Scientist: The target is a RIX1 N-terminal domain-containing pre-rRNA-processing protein from Mesangiospermae: MEICSGCLGTTVALTSLKQYGVTFEECSNARFLVSYSTWFSNLLPQIQQPSESQLVKVTTCASLSNMLTRLSGILIVKKDGVSLAGKLIQPILNLLNEDGSESVREGAVVLLCTLMNLFPSSVHRHYDSVKAAIVSKIMSGKCNSNLSKVIAFFICLY

The starting design is a 64-residue minibinder: MRRFRGSRRRRRRLERELLELIRAREVTRGQAEFLAAQYRERGAEEDDEEVARFAERIERILRR

In silico complex, binder last:
Amino acid sequence: MEICSGCLGTTVALTSLKQYGVTFEECSNARFLVSYSTWFSNLLPQIQQPSESQLVKVTTCASLSNMLTRLSGILIVKKDGVSLAGKLIQPILNLLNEDGSESVREGAVVLLCTLMNLFPSSVHRHYDSVKAAIVSKIMSGKCNSNLSKVIAFFICLY
Amino acid sequence: MRRFRGSRRRRRRLERELLELIRAREVTRGQAEFLAAQYRERGAEEDDEEVARFAERIERILRR
């Protein structure tokens, strides 16, 4: 079932996201391997849509972080994980620039740190965009403890 | 090192569990085909005949 059904809105999306979280932690590696690509396709739109609820965006960032963490530990699909991580970079940067929610920005920071740590080649491939987003947050005066974590990780990638 | 003895045991266990799911029809044909493609590509890139052979095992099941 697709998560983005409009008639039940945020409640249905949150219920589905909680189910994904439990599945990622409890399923076998075999079940994960056959399912993760579909799960990614269902989750990615939920952080791409500007109108999506803040709680859905936060929960989706956590789910993607867990998924990519599991992917990084499974050799057979690690290269696909590099590709999926690459697809996440711009959506993450867009979330970092959202004005409305510290919780969403924090979720985006955690997810970005996950990618920097586990899929550094994907982050390095988008170095200019990541740098520009970090500099933009610094220049806007919206620096906080979350941004300090991003800066620290970004420096370590050097 | 990718070829540590523990890593190979985990891979064999994973492959067994995957075949069980595929034989039991608990995954779609498309999901199984995607998995076979991942194993084939990885086997070719890493020059790992065992990984590539597992792709052939999946494909054989799907032909039935």

How does it sit on the target?

Colleague: It has no reliable placement. Every structure and outcome here is a prediction, and no affinity is measured.

Scientist: Suppose we change the binder's arginine 2 to leucine, glutamate 17 to tryptophan and arginine 42 to phenylalanine.

Colleague: With no settled pose, none has a known partner. The variant is expected to be a weaker binder. It remains unplaced, so contacts cannot explain why.

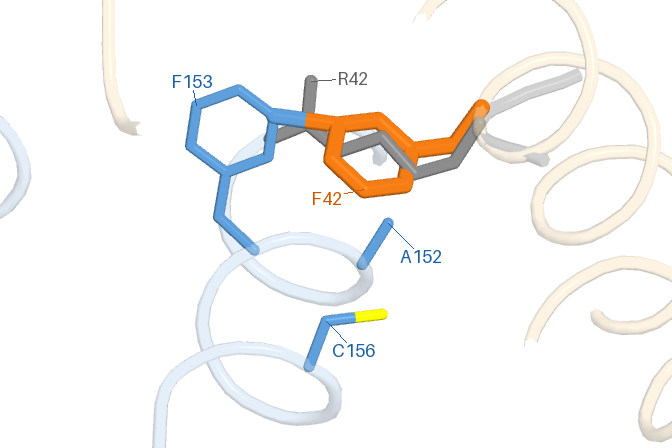
Arginine 42 to phenylalanine near target Ala152, Phe153 and Cys156, with the old binder laid onto the new pose (old side chain gray, new orange, target residues blue). These views use one predicted model apiece and draw its polar contacts as dashes; some don't hold up in repeat predictions, and the text doesn't count them.

Scientist: What about leucine 21 to asparagine, in the first helix?

Colleague: This mutation is computed to be unfavorable. Asparagine is more polar and suits helices less well, which may matter, but neither version docks convincingly.

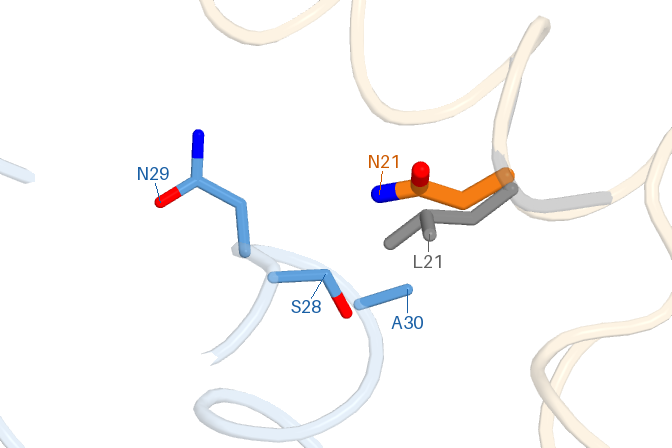
Leucine 21 to asparagine near target Ser28, Asn29 and Ala30, with the old binder laid onto the new pose.

Scientist: And phenylalanine 34 to alanine, in the second helix?

Colleague: Predicted affinity is about unchanged, and the placement stays uncertain. We keep the starting design.

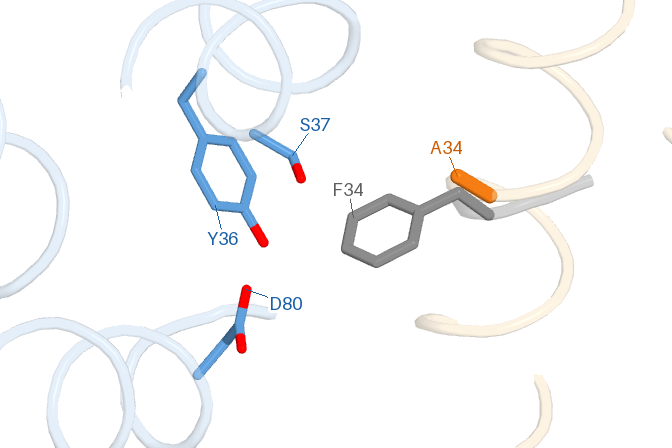
Phenylalanine 34 to alanine near target Tyr36, Ser37 and Asp80.

Scientist: How does arginine 42 to phenylalanine do alone?

Colleague: It is expected to enhance affinity, giving the best design so far. A credible pose appears, with binder Phe42 against the target's Leu75 and Ile76. An aromatic ring probably covers these greasy loop residues better than a charged arginine can. The same mutation was in the first variant, so its companions there seem to have masked the benefit.

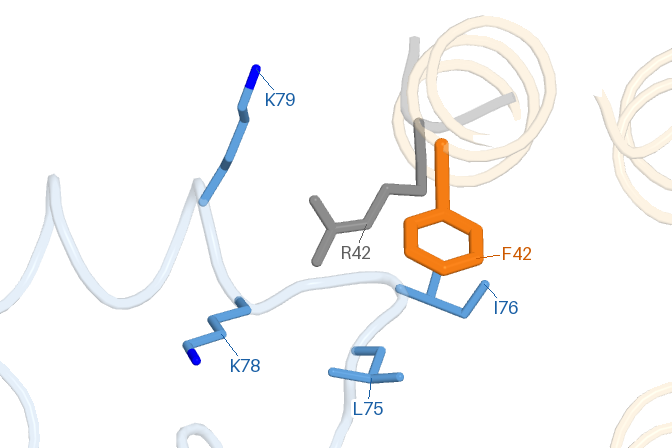
Arginine 42 to phenylalanine beside target Leu75, Ile76, Lys78 and Lys79.

Scientist: Building on that, take leucine 21 to tyrosine and valine 27 to isoleucine. Our Leu21 rests on target Ala30, Arg31 and Val34, and our Val27, in a loop, also meets Val34.

Colleague: That variant is expected to be a much weaker binder, and the pose is lost. Both replacements are bulkier, so crowding is plausible, though either could be responsible.

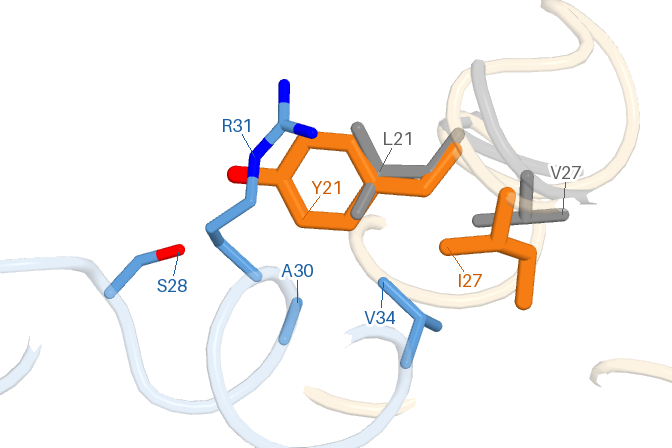
Leucine 21 to tyrosine and valine 27 to isoleucine near target Ser28, Ala30, Arg31 and Val34, overlaid on the earlier pose.

Scientist: What of valine 27 to glutamine with valine 51 to arginine? Our Val51, in the third helix, only grazes target Ile76.

Colleague: The pair is computed to be strongly unfavorable, with no dependable placement. Both put long polar side chains where valines faced hydrophobic target residues, which may be the cost.

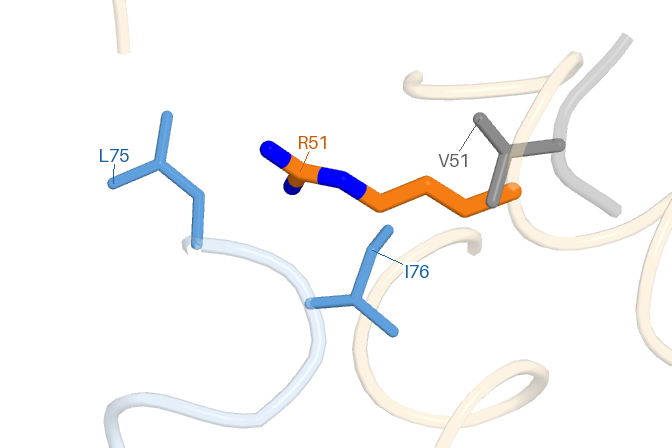
Valine 51 to arginine near target Leu75 and Ile76, overlaid on the earlier pose.

Scientist: Consider arginine 3 to methionine and glutamate 26 to asparagine. Our Arg3 has no lasting partner, while Glu26 forms a salt bridge with target Arg31.

Colleague: Affinity is expected to stay about level, so neither is kept. Binder Met3 reaches target Ile76, and Asn26 hydrogen-bonds to target Arg31, including its backbone. These contacts may simply offset the lost charge pair.

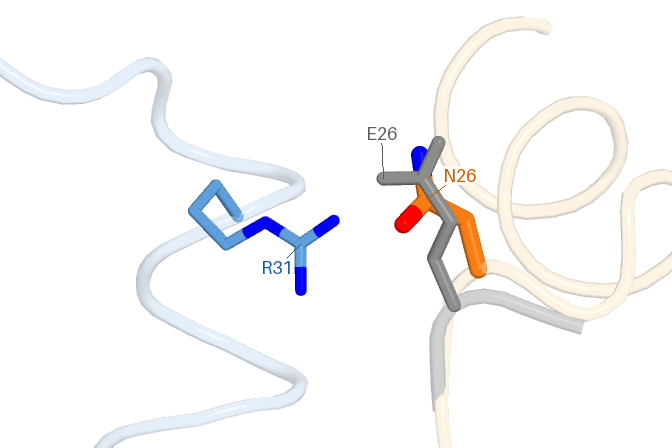
Glutamate 26 to asparagine beside target Arg31.

Scientist: Now glutamate 17 to leucine, glutamine 31 to tyrosine and phenylalanine 34 to tyrosine. Our Glu17 brushes target Ser28 and Ala30. Our Gln31 hydrogen-bonds to the target's Thr38 and Val34 backbone, and our Phe34 lies against its Tyr36, Ser37 and Asp80.

Colleague: Together they are expected to reduce affinity sharply. The binder no longer settles anywhere. A rigid tyrosine may be unable to reproduce glutamine's hydrogen bonds, but the three effects cannot be separated.

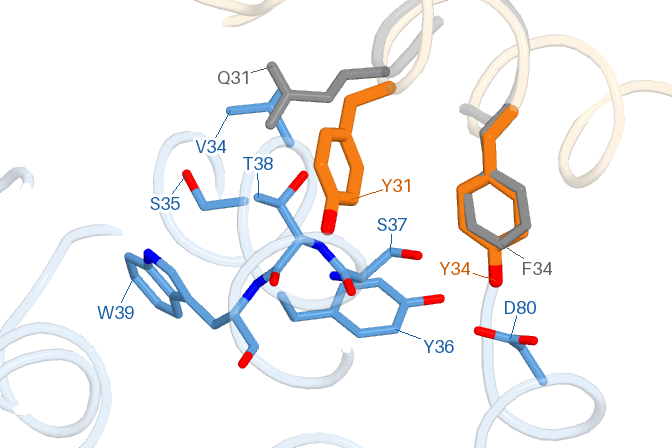
Phenylalanine 34 and glutamine 31 to tyrosine near target Val34 through Trp39 and Asp80, overlaid on the earlier pose.

Scientist: Our Gln38 leans on target Val77. What does glutamine 38 to histidine do?

Colleague: It is computed to be unfavorable, and the pose becomes uncertain. Perhaps a stiff ring fits this spot less readily than flexible glutamine.

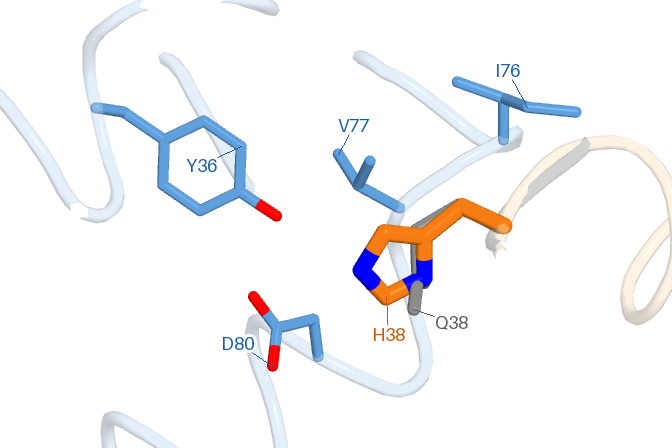
Glutamine 38 to histidine near target Tyr36, Ile76, Val77 and Asp80.

Scientist: Suppose we combine valine 27 to phenylalanine, phenylalanine 34 to tyrosine and glutamine 38 to phenylalanine. The old residues meet target Val34, the Tyr36 patch and Val77, respectively.

Colleague: A far weaker binder is expected, without a reliable pose. Enlarging three contact residues at once may overfill the interface.

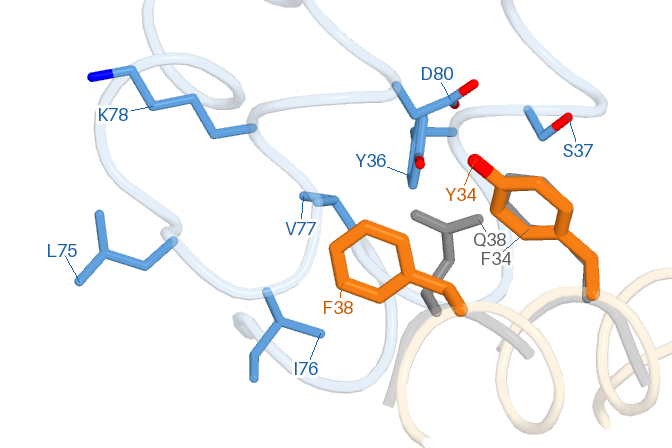
Phenylalanine 34 to tyrosine and glutamine 38 to phenylalanine near target Tyr36, Ser37, Leu75 through Lys78 and Asp80, overlaid on the earlier pose.

Scientist: And just valine 27 to asparagine, at the contact with target Val34?

Colleague: That alone is expected to reduce affinity greatly, and it undoes the docking. Variants with isoleucine, glutamine or phenylalanine here also fare poorly, although alongside other mutations. The position seems to need valine's small size as well as its hydrophobicity.

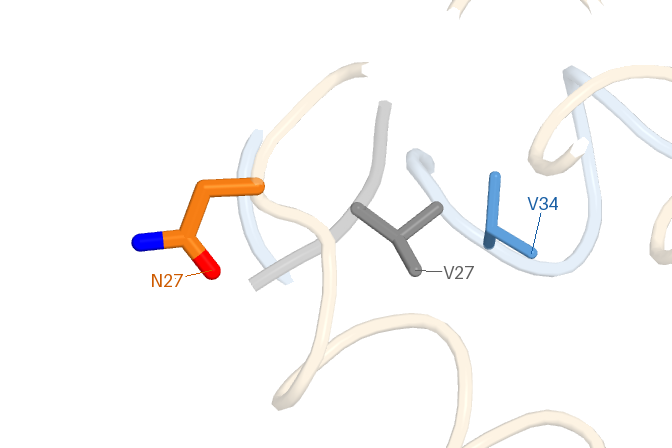
Valine 27 to asparagine near target Val34, overlaid on the earlier pose.

Scientist: What about arginine 11 to glutamine and glutamate 15 to asparagine? Neither first-helix residue holds on to the target.

Colleague: This variant is expected to be a much stronger binder and becomes the best design so far. Our Gln11 now lies against target Ile76, while Asn15 stays free. Our Phe4 gains target Leu75, and our Leu35 gains target Leu33 and Val34, though our Leu18 loses its packing on target Ala30 and Leu33. Removing a charge beside the hydrophobic loop may help, but the credit belongs to the pair.

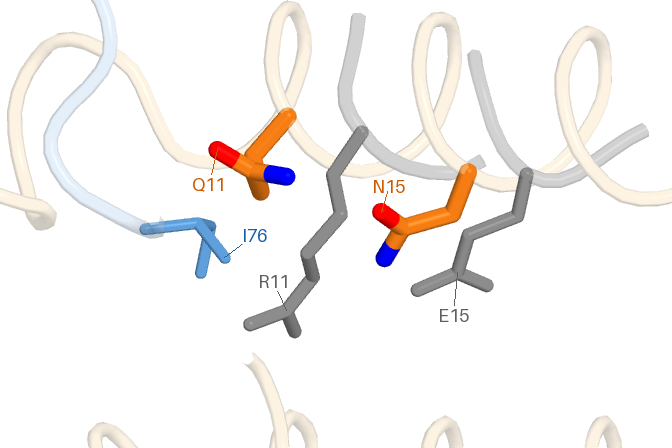
Arginine 11 to glutamine and glutamate 15 to asparagine, with target Ile76.

Scientist: From there, take leucine 18 to isoleucine, leucine 21 to glutamate and glutamine 31 to glutamate. Our Leu18 skims target Ala30 and Val34, Leu21 rests on target Ala30 and Arg31, and Gln31 touches target Val34 and hydrogen-bonds to its backbone.

Colleague: The trio is computed to be favorable, making this the best design so far. The pose shifts. Our Ile18 sits against target Asn29 and Ala30. Our Glu21 still touches target Ala30 and hydrogen-bonds to its backbone and to Ser28. Our Glu31 keeps target Val34 and forms a salt bridge with target Arg31.

Meanwhile our Gln11 trades target Ile76 for Ile74 and backbone hydrogen bonds to Gly73 and Leu75. Our Phe4 leaves target Leu75, and our Leu14 leaves target Ala30. The acids probably suit the polar, positively charged edge of this site, though no mutation is isolated.

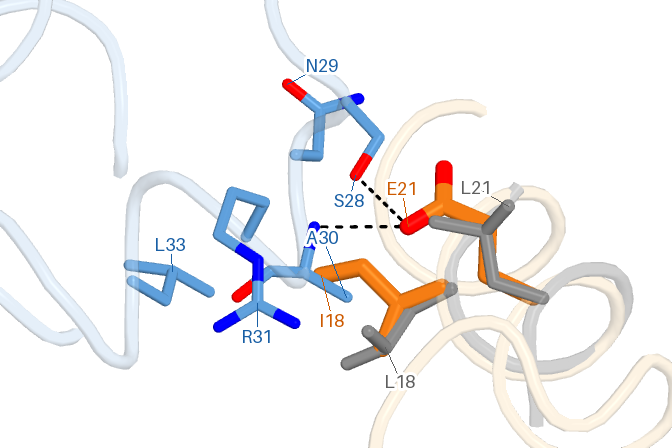
Leucine 21 to glutamate and leucine 18 to isoleucine near target Ser28 through Arg31 and Leu33, with the old binder laid onto the new pose.

Scientist: Our Leu35 covers target Ala30, Leu33 and Val34. How does leucine 35 to isoleucine fare?

Colleague: It is computed to be roughly neutral and is not kept. Isoleucine covers the same residues, so either shape seems adequate. Our Ile18 and Gln38 gain contacts with target Leu33, while our Gln11 loses target Gly73 and Ile74.

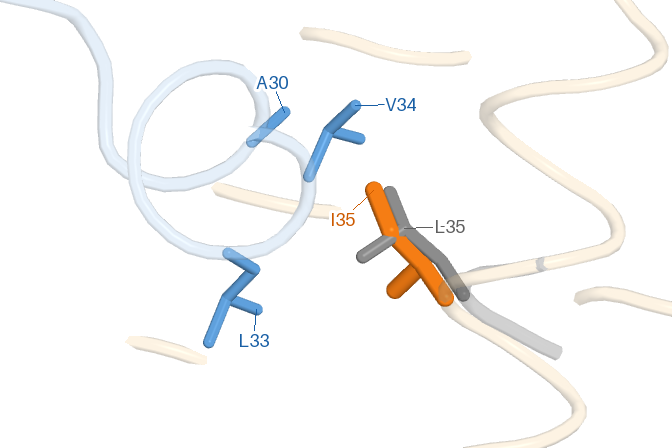
Leucine 35 to isoleucine beside target Ala30, Leu33 and Val34.

Scientist: What about arginine 25 to glycine with glutamine 38 to histidine? Our loop residue Arg25 has no regular partner, and Gln38 now only brushes target Ile76 and Val77.

Colleague: They are expected to reduce affinity. Our Gly25 makes no lasting contact, while His38 nestles against target Ile76 and hydrogen-bonds to its backbone. Those gains don't explain the decline. Glycine may loosen the loop, but histidine was also unfavorable alone in the earlier pose.

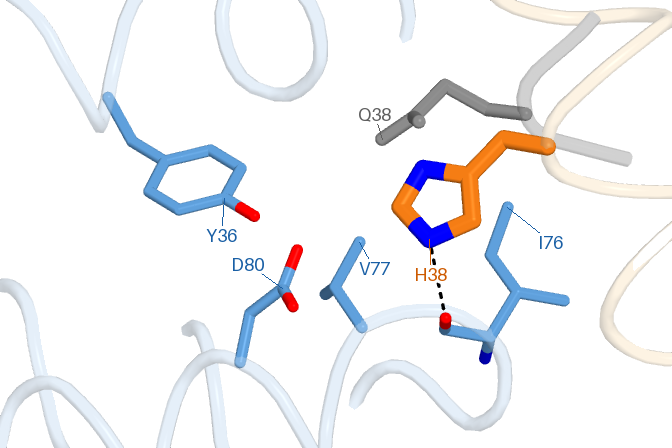
Glutamine 38 to histidine near target Tyr36, Ile76, Val77 and Asp80.

Scientist: Consider phenylalanine 34 to glutamine, glycine 43 to alanine and alanine 44 to glutamate. Only Phe34 has a steady partner, now target Val34.

Colleague: Little change in affinity is expected, so the best design so far stands. Our Gln34 keeps that contact, the other two stay free, and our Gln38 adds a hydrogen bond to the target's Leu33 backbone. The ring at binder position 34 appears dispensable.

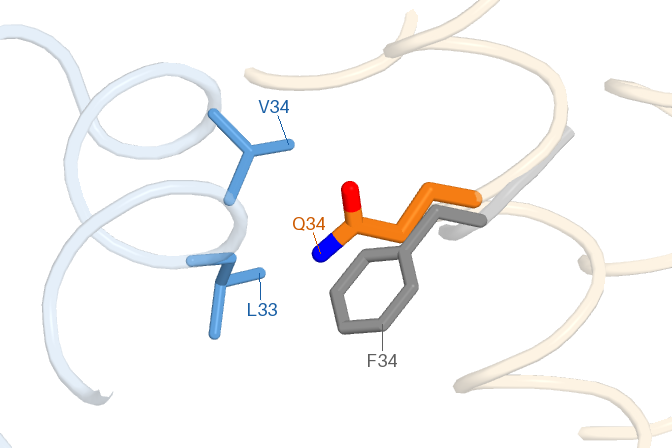
Phenylalanine 34 to glutamine beside target Leu33 and Val34.

Scientist: And leucine 14 to isoleucine, tyrosine 39 to phenylalanine and arginine 64 to glutamine? Our Leu14 meets target Asn29 and Ile74, Tyr39 meets target Ile76, and Arg64 has no steady contact.

Colleague: The variant is expected to bind about equally well and is set aside. Our Ile14 keeps both partners, Phe39 adds target Leu33, and Gln64 stays free. Our Gln11 loses target Gly73 and Ile74, and our Val27 loses target Ala30, so gains and losses may cancel.

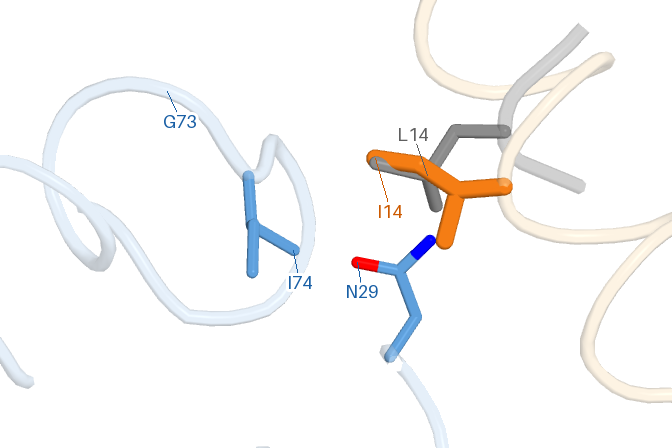
Leucine 14 to isoleucine beside target Asn29, Gly73 and Ile74.

Scientist: Which design is best overall?

Colleague: The one carrying Gln11, Asn15, Ile18, Glu21, Glu31 and Phe42. It has a confidently predicted interface and is expected to be a much stronger binder than the start: MRRFRGSRRRQRRLNREILEEIRAREVTRGEAEFLAAQYREFGAEEDDEEVARFAERIERILRR

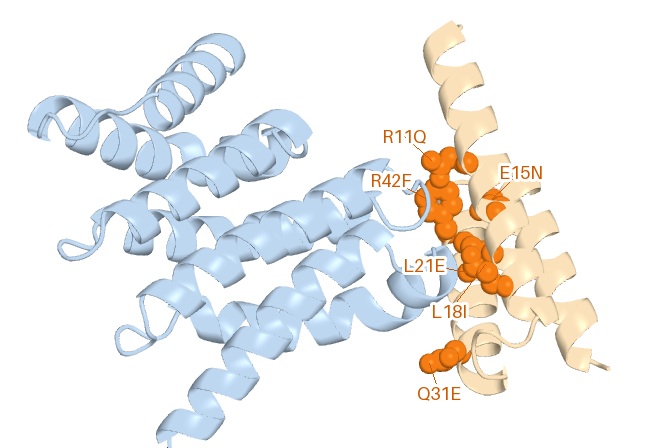
The final complex, with the target pale blue, the binder pale orange and side chains that differ from the start as orange spheres.

Scientist: So what does this target want from a binder?

Colleague: The predictions favor hydrophobic cover for two patches. On the target's Ile74 to Ile76 loop, that comes from binder Leu14 and the rings of Tyr39 and Phe42, the last being the only improvement traced to a single mutation. On the target helix bearing Ala30, Leu33 and Val34, it comes mainly from binder Ile18, Val27 and leucine or isoleucine at 35.

Around these patches, they favor matched polar groups. Binder Arg10 and Gln11 hydrogen-bond to the target loop's backbone, Glu17 and Glu21 reach target Asn29 and Ser28, and Glu31 and Glu46 pair with target Arg31 and Lys79.

They argue against arginine at binder position 42, replacing valine at 27, histidine at 38, and adding several bulky side chains to the interface at once.